# Substitutions in a minibinder against a HEPN domain protein

The target is a HEPN domain-containing protein from Candidatus Glassbacteria: MKDMFLDLAKYRIQRAFENKADAELLLKNERLSESVNRIYLANFYGVKSLLATKMKDFNKHQKVLNIFQESFILTGEVPREYGQIVDRSYRSRDDSERHEQMQLTRQQAVTLVEESGKFLCFVREYLKQIILSNPRKGGEVPESLEECAELNRNGVQ

The starting binder has 63 residues: MEIRLTKKYKAVIYEEDGEIYLDIYELAKDPKKDKDRQVVSLKLKEEPEFAVKFLEEILEEGR

Folding the sequences together gives this model.
Amino acid sequence: MKDMFLDLAKYRIQRAFENKADAELLLKNERLSESVNRIYLANFYGVKSLLATKMKDFNKHQKVLNIFQESFILTGEVPREYGQIVDRSYRSRDDSERHEQMQLTRQQAVTLVEESGKFLCFVREYLKQIILSNPRKGGEVPESLEECAELNRNGVQ
Amino acid sequence: MEIRLTKKYKAVIYEEDGEIYLDIYELAKDPKKDKDRQVVSLKLKEEPEFAVKFLEEILEEGR
């Protein structure tokens, strides 16, 4: 059972980076609202990846985010800055349930994409440490690791 | 749609927002005291390999 959840965690962080890449393409095409919505989805997959490391998995967005706070942020396992990044992406979504006109600047979307990159790189490093301490040592790091190294060369970790 | 897989597990398949989900629950030992525990929630179209893996594990465990 635990090994299946670790495999699921690896799959979901890969999906997270794929969604971030989609958001970058949407941003390049000036589709700001769609880009930001896709960034939330990327961060959501990152959070689901973390939950899988504790053998937890749920479909409801609010439940997933609540468990992220309880099991990772409040415990100190994930620095608070990443909790703030996820929250900002959630609050920046444009959906009909909010009944608000969202006015996004390009710079706000760029910032959300960059913040997502930092969070997803943290999640990937978190998974690497768990995988390395597991007897079933595994596989190659996906192409997204090279992206994370590039994002981190400014000395921010 | 709900189906008991074994003495320990059930599956729930449903559609929400155009997606088909497979939820697997661990059954409570005493349903009068406790609720079933959700183990996993998978999108069948997007995550079929994981759906197979979890179902195989659950069915093997419950033999």
């Amino acid at each position: 059972m635990k090994d299946m959840f670790l495999d699921l965690a690896k799959y979901r962080i890969q999906r997270a980076f794929e969604n971030k890449a989609d958001a970058e393409l949407l941003l390049k095409n000036e589709r700001l609202s769609e880009s930001v919505n896709r960034i939330y989805l990327a961060n959501f997959y990152g959070v689901k990846s973390l939950l899988a490391t504790k053998m937890k998995d749920f479909n409801k967005h609010q439940k997933v985010l609540n468990i992220f706070q309880e099991s990772f942020i409040l415990t100190g396992e994930v620095p608070r800055e990443y909790g703030q990044i996820v929250d900002r992406s959630y609050r920046s979504r444009d959906d009909s349930e909010r009944h608000e006109q969202m006015q996004l600047t390009r710079q706000q979307a760029v910032t959300l994409v960059e913040e997502s990159g930092k969070f997803l790189c943290f999640v990937r490093e978190y998974l690497k440490q768990i995988i390395l301490s597991n007897p079933r040592k595994g596989g190659e790091v996906p192409e997204s690791l090279e992206e994370c190294a590039e994002l981190n060369r400014n000395g921010v970790q | 749609m709900e189906i008991r897989l074994t003495k320990k597990y059930k599956a729930v398949i449903y559609e929400e927002d155009g997606e088909i989900y497979l939820d697997i629950y661990e059954l409570a030992k005493d349903p009068k005291k406790d609720k079933d525990r959700q183990v996993v929630s998978l999108k069948l179209k997007e995550e079929p390999e994981f759906a197979v893996k979890f179902l195989e594990e659950i069915l093997e465990e419950g033999r």

The site combines a helical target surface, including Met4, Phe5, Asp7, Leu8, Tyr11, Arg12 and Arg15, with a loop spanning Asp57 to Lys60. The binder's helix faces the former, and its fourth strand follows the latter.

Every structure and effect here is computed, with outcomes judged from predicted interfaces rather than measured. Each candidate modifies the template, the best design so far.

## 1. E46K+F54L

Problem: Binder Glu46 forms a salt bridge with target Arg15, and binder Phe54 contacts target Met1, Met4 and Phe5. What do lysine and leucine do in these helix positions?

Solution: Predicted binding is greatly reduced, and no reliable pose emerges. Charge repulsion and lost hydrophobic bulk could both contribute.

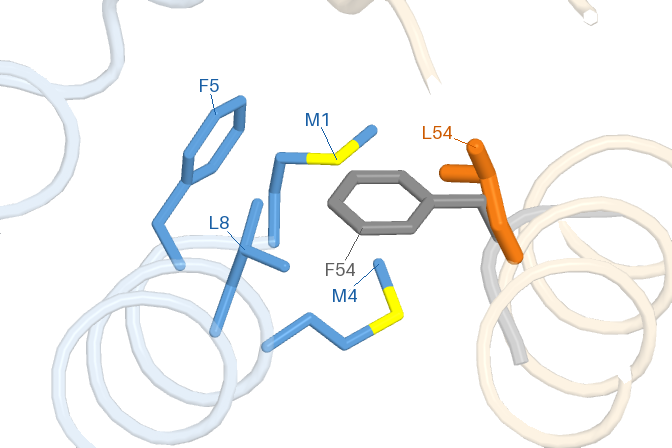
F54L, overlaid on the earlier pose, with the old side chain gray, the new orange, and target Met1, Met4, Phe5 and Leu8 blue. Only one of the repeated predictions is pictured each time, with dashes for its possible hydrogen bonds; the discussion ignores those that don't recur across predictions.

## 2. K53Y+E57I

Problem: On the binder's helix, Lys53 grazes target Met4 and Asp7, while Glu57 rests on that methionine. How do uncharged replacements fare?

Solution: The pair is computed to be strongly unfavorable. The binder cannot be placed confidently, so contacts offer no explanation.

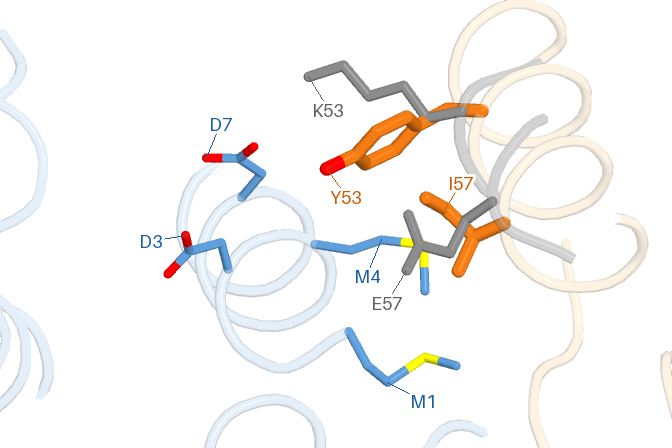
K53Y+E57I beside target Met1, Asp3, Met4 and Asp7.

## 3. V40N+F54L

Problem: The binder's strand residue Val40 touches target Asp57. What happens if it becomes polar while leucine replaces Phe54 over the target's N-terminal patch?

Solution: Predicted binding is sharply reduced, leaving the pose uncertain. F54L is a suspect again, but neither substitution is isolated.

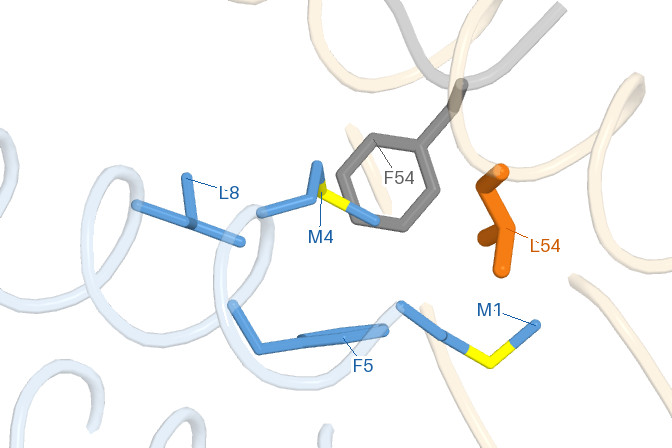
F54L near target Met1, Met4, Phe5 and Leu8.

## 4. E46Y+F50K

Problem: Binder Glu46 pairs with target Arg15, and binder Phe50 lies against target Asp7, Leu8 and Tyr11. What follows from tyrosine and lysine here?

Solution: The candidate is computed to be highly unfavorable and has no dependable pose. It probably sacrifices a salt bridge and puts charge against a largely nonpolar surface.

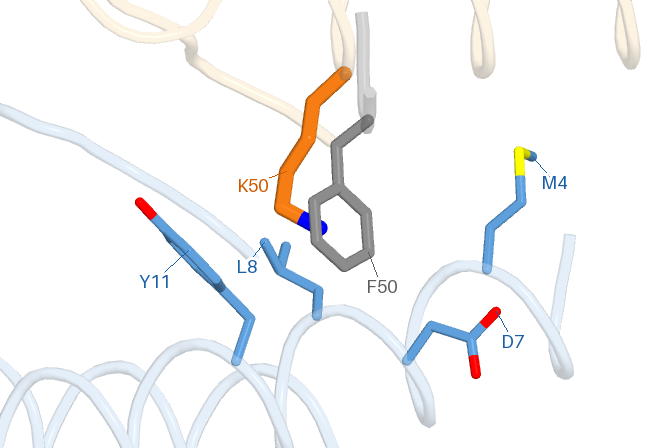
F50K near target Met4, Asp7, Leu8 and Tyr11.

## 5. S41A+E47S

Problem: Binder Ser41 nestles against target Phe58 and Asn59, while binder Glu47 pairs with target Arg12. What does trimming both do?

Solution: Predicted binding is much reduced, with no trustworthy placement. Losing the charge pair, the serine hydroxyl or both may be responsible.

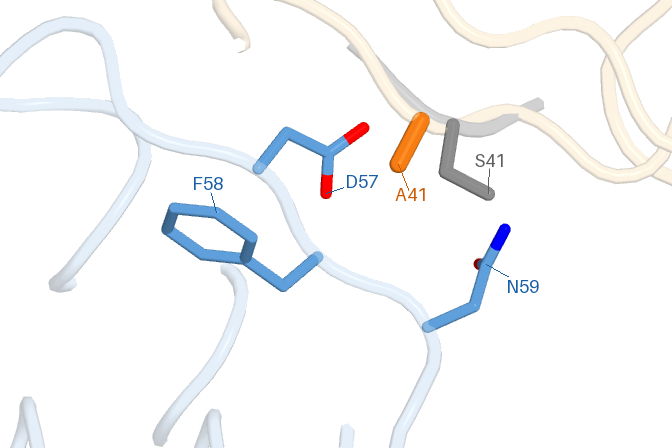
S41A beside target Asp57, Phe58 and Asn59.

## 6. E16I+F50L

Problem: Glu16, on the binder's second strand, pairs with target Lys60, and binder Phe50 covers target Asp7, Leu8 and Tyr11. How do aliphatic replacements compare?

Solution: They are computed to be strongly unfavorable. Ile16 makes no lasting contact, and Leu50 misses target Asp7. Either loss could matter.

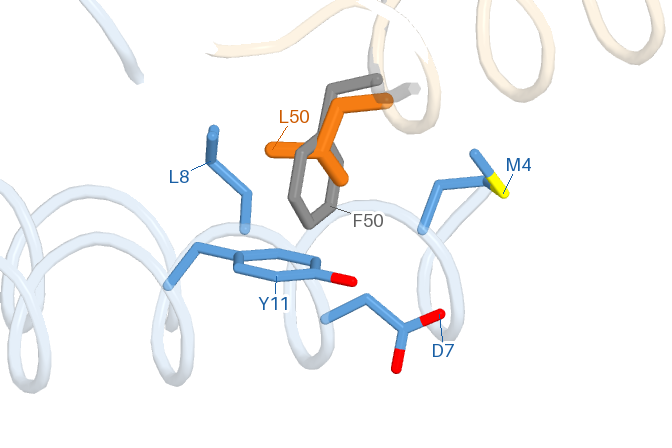
F50L with target Met4, Asp7, Leu8 and Tyr11.

## 7. V39W+S41N

Problem: On the binder's fourth strand, Val39 touches target Phe5, and Ser41 makes backbone hydrogen bonds to target Arg12 and Asp57. What does enlarging both do?

Solution: Predicted binding is greatly reduced. Trp39 also reaches target Met1 and Met55, but Asn41 loses the Arg12 bond, and binder Gln38 and Val40 release target Asp57. The bulk may shift the strand.

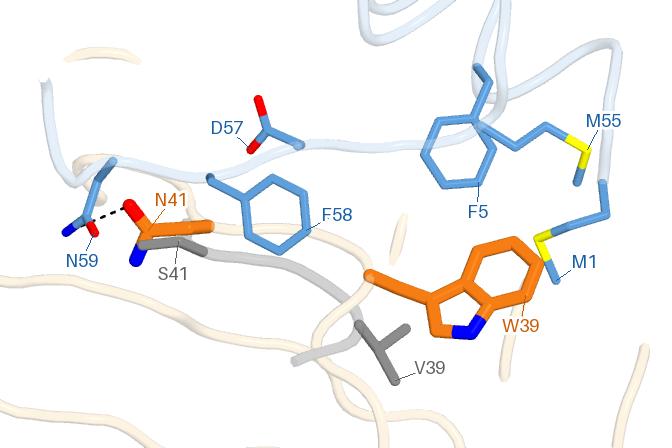
V39W+S41N among target Met1, Phe5, Met55 and Asp57 to Asn59.

## 8. E46W+I58W

Problem: Binder Glu46 bonds to target Arg15 and Tyr45, while binder Ile58 only brushes target Met1. What is the effect of two tryptophans?

Solution: The result is computed to be very unfavorable. Trp46 lies against target Arg15, Asn19 and Tyr45, and Trp58 against target Met1 and Phe5. This packing apparently cannot replace the lost salt bridges to target Arg15 and Lys60.

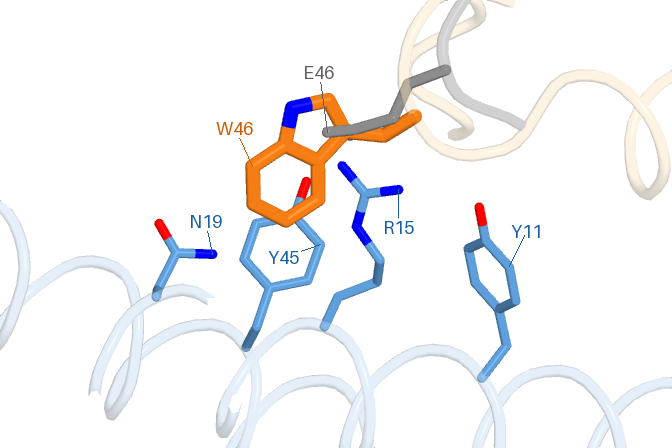
E46W with target Tyr11, Arg15, Asn19 and Tyr45.

## 9. Q38N+E61R

Problem: Binder Gln38 bonds to the backbone of target Asp57 and touches neighboring Phe58. Binder Glu61 skims target Met1. How do a shorter amide and a reversed charge fare?

Solution: Predicted binding is severely reduced. Without a credible pose, the cause stays unresolved.

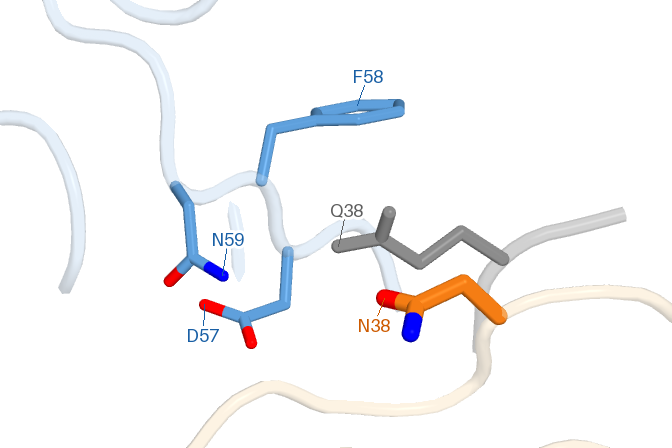
Q38N beside target Asp57, Phe58 and Asn59.

## 10. E47K+F50L

Problem: Binder Glu47 and Phe50 both touch target Tyr11, and the glutamate pairs with target Arg12. What do lysine and leucine change?

Solution: The pair is computed to be strongly unfavorable. Both still touch Tyr11, but the Arg12 salt bridge and position 50's contact with target Asp7 vanish. Like charges and thinner packing are plausible causes.

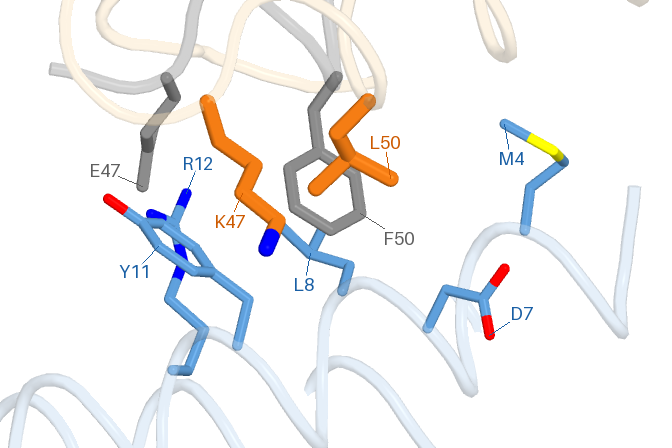
E47K+F50L near target Asp7, Leu8, Tyr11 and Arg12.

## 11. Q38T+K53R

Problem: Binder Gln38 contacts target Asp57 and Phe58, while binder Lys53 hardly reaches target Met4 and Asp7. What happens with threonine and arginine?

Solution: Predicted binding is improved, and this candidate replaces the starting design as template. Thr38 keeps the Phe58 contact without the Asp57 hydrogen bond. Arg53 packs against target Met4 and forms a salt bridge with Asp7. Its longer reach probably helps, though the substitutions are not tested separately.

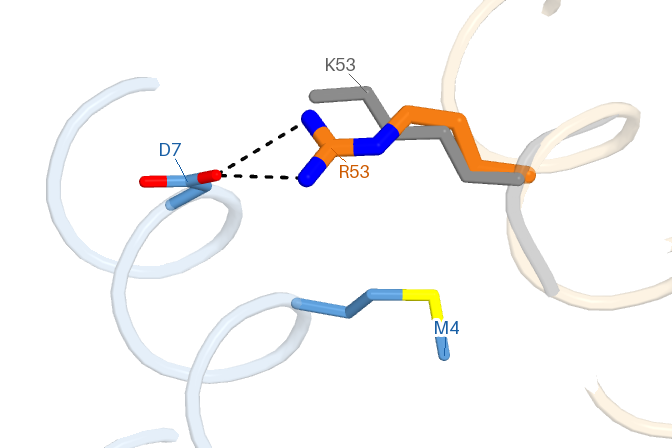
K53R with target Met4 and Asp7.

## 12. E26K+E57F

Problem: Binder Glu26, on the third strand, has no persistent target contact, and binder Glu57 now touches target Met1 and Met4. Does replacing both acids matter?

Solution: Predicted binding is essentially unchanged, so the template stays. Phe57 touches both methionines while binder Phe54 loses Met1, perhaps an even trade.

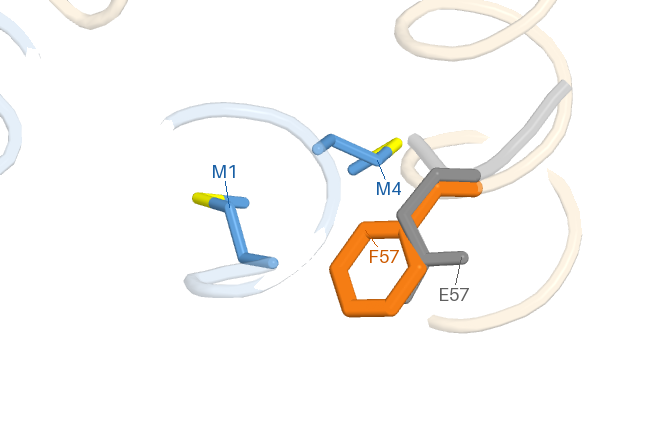
E57F with target Met1 and Met4.

## 13. F50M+F54Y

Problem: Binder Phe50 and Phe54 together cover the target from Met1 to Tyr11. How do a flexible chain and a hydroxylated ring compare?

Solution: Predicted binding is greatly reduced. Met50 loses target Asp7, and Tyr54 loses target Phe5, suggesting that this surface fits plain phenyl rings better.

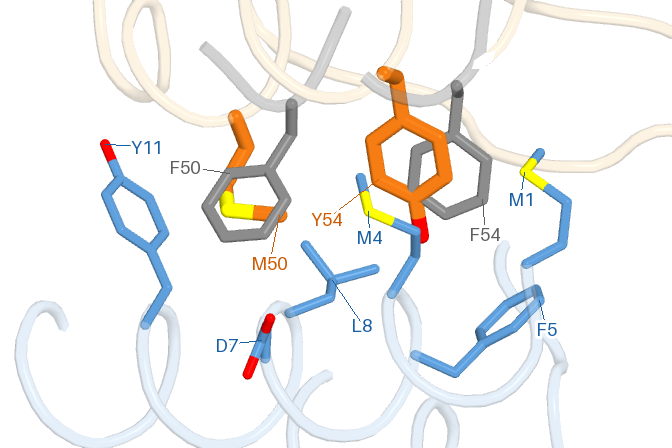
F50M+F54Y along target Met1, Met4, Phe5, Asp7, Leu8 and Tyr11.

## 14. V39G+E57R

Problem: Binder Val39 now lightly touches target Phe5, Met55 and Asp57, and binder Glu57 meets target Met1 and Met4. What do glycine and arginine bring?

Solution: They are computed to be highly unfavorable. Arg57 gains a salt bridge with target Asp7, but the binder's strand loses packing against target Asp57 and Phe58. Glycine may loosen that strand.

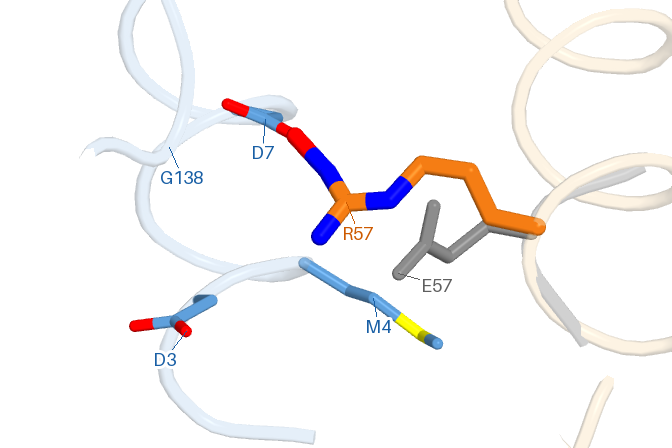
E57R near target Asp3, Met4 and Asp7, with the old binder overlaid on the new pose.

## 15. P48G+E57F

Problem: In the binder's helix, Pro48 has no stable target contact, while Glu57 lies on target Met1 and Met4. What follows from glycine and phenylalanine?

Solution: The pair is computed to be favorable and joins the template. Phe57 touches the same methionines, and Gly48 stays off the target. The contact changes mirror candidate 12 and do not explain the gain; removing proline might let the helix settle differently.

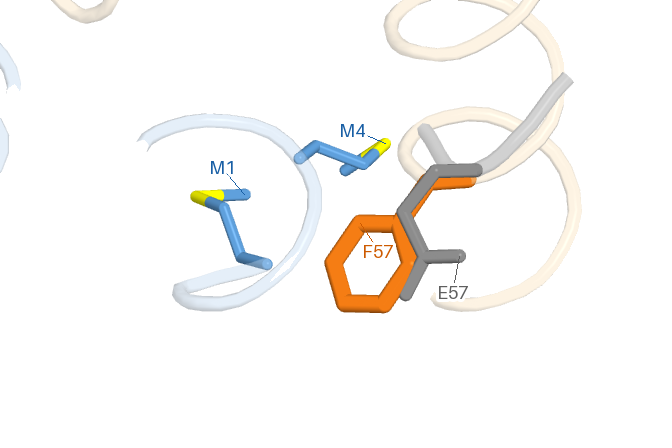
E57F beside target Met1 and Met4.

## 16. K35E+F57E

Problem: The binder's loop residue Lys35 makes no regular target contact, and its Phe57 covers target Met1 and Met4. What if both become glutamate?

Solution: Predicted binding is about unchanged, and the template is retained. Glu57 touches both methionines, and binder Phe54 regains Met1. This hints that Gly48 matters more than Phe57 in candidate 15.

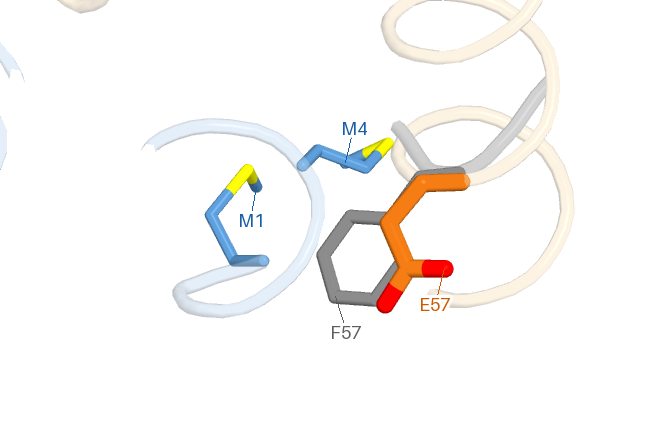
F57E beside target Met1 and Met4.

## 17. S41Y+E47S

Problem: Binder Ser41 sits against the target loop, and binder Glu47 pairs with target Arg12. What comes of enlarging the first and shortening the second?

Solution: Predicted binding is sharply reduced, with no convincing pose. Tyrosine may crowd the loop, though E47S, shared with candidate 5, could account for both results.

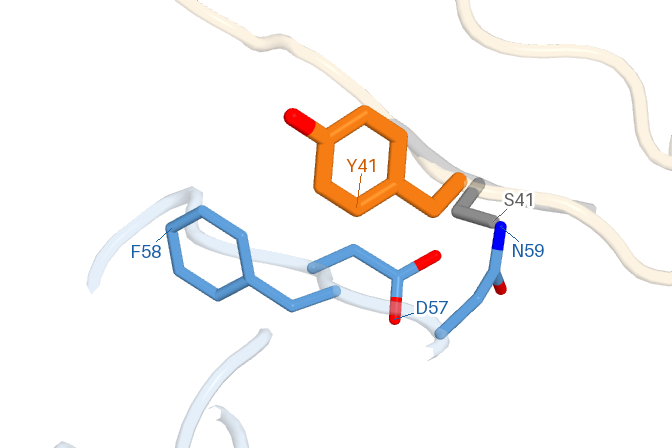
S41Y with target Asp57, Phe58 and Asn59.

## 18. V40A+F57Y

Problem: Binder Val40 contacts target Phe5 and Asp57, and binder Phe57 contacts target Met1 and Met4. How do alanine and tyrosine fare?

Solution: The candidate is computed to be unfavorable. Tyr57 adds a hydrogen bond to the backbone of target Met1, but Ala40 makes only glancing contacts, and binder Arg53 loses its packing and salt bridge. Those losses likely outweigh the gain.

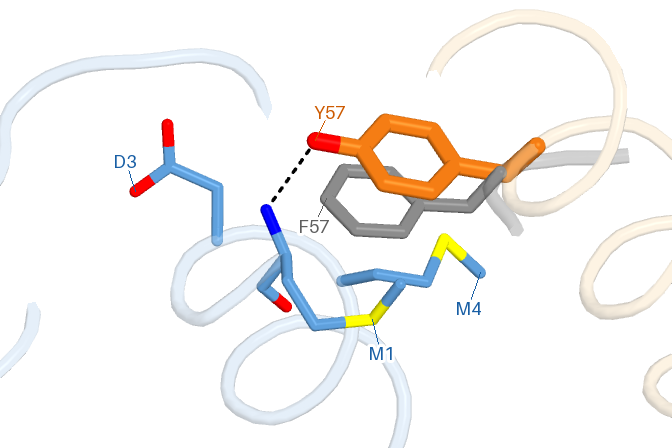
F57Y near target Met1, Asp3 and Met4, with the old binder overlaid on the new pose.

## 19. K43N+F54I

Problem: The binder's strand residue Lys43 grazes target Tyr45, and its Phe54 rests on target Met4 and Phe5. What do asparagine and isoleucine do?

Solution: Predicted binding is greatly reduced. Asn43 remains peripheral, while Ile54 exchanges target Phe5 for Leu8 and the strand loses packing. As with leucine and tyrosine at 54, a poorer fit against Phe5 is plausible but unproven.

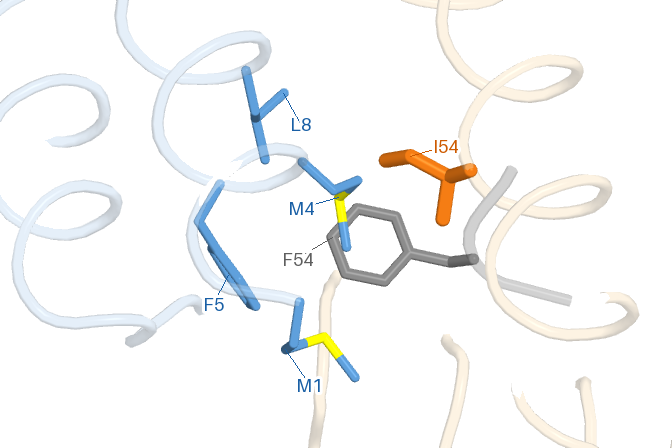
F54I with target Met1, Met4, Phe5 and Leu8.

## The resulting design

The best design is candidate 15, carrying Q38T+P48G+K53R+E57F, with predicted binding greatly improved over the start: MEIRLTKKYKAVIYEEDGEIYLDIYELAKDPKKDKDRTVVSLKLKEEGEFAVRFLEFILEEGR

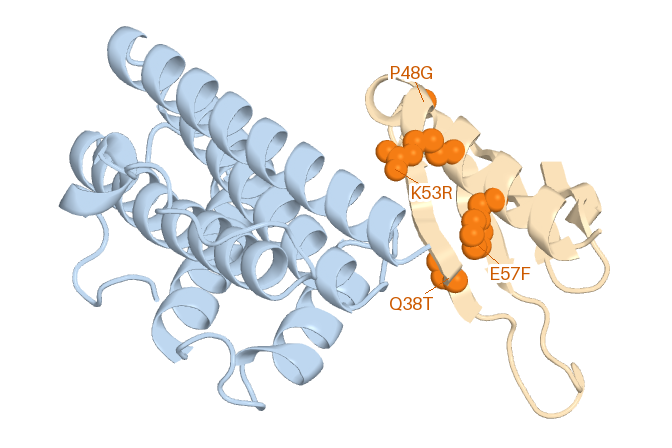
The final complex, with the target pale blue, the binder pale orange and the substituted side chains as orange spheres.

## What the predictions favor

Because substitutions come in pairs, preferences at single positions are inferred. On the binder's helix, the predictions favor phenylalanines at 50 and 54, covering target Met4, Phe5, Leu8 and Tyr11. Complementary charges surround this core: binder Glu46, Glu47 and Arg53 meet target Arg15, Arg12 and Asp7, respectively. Binder position 57 accepts glutamate or phenylalanine, and glycine appears preferable to proline at 48.

On the binder's strands, the predictions favor compact side chains (Thr38, Val39, Val40 and Ser41) along the target loop, with Glu16 opposite target Lys60. They argue against replacing either core phenylalanine, removing or reversing the paired charges, and enlarging or paring down binder positions 39 to 41, even when doing so creates new contacts.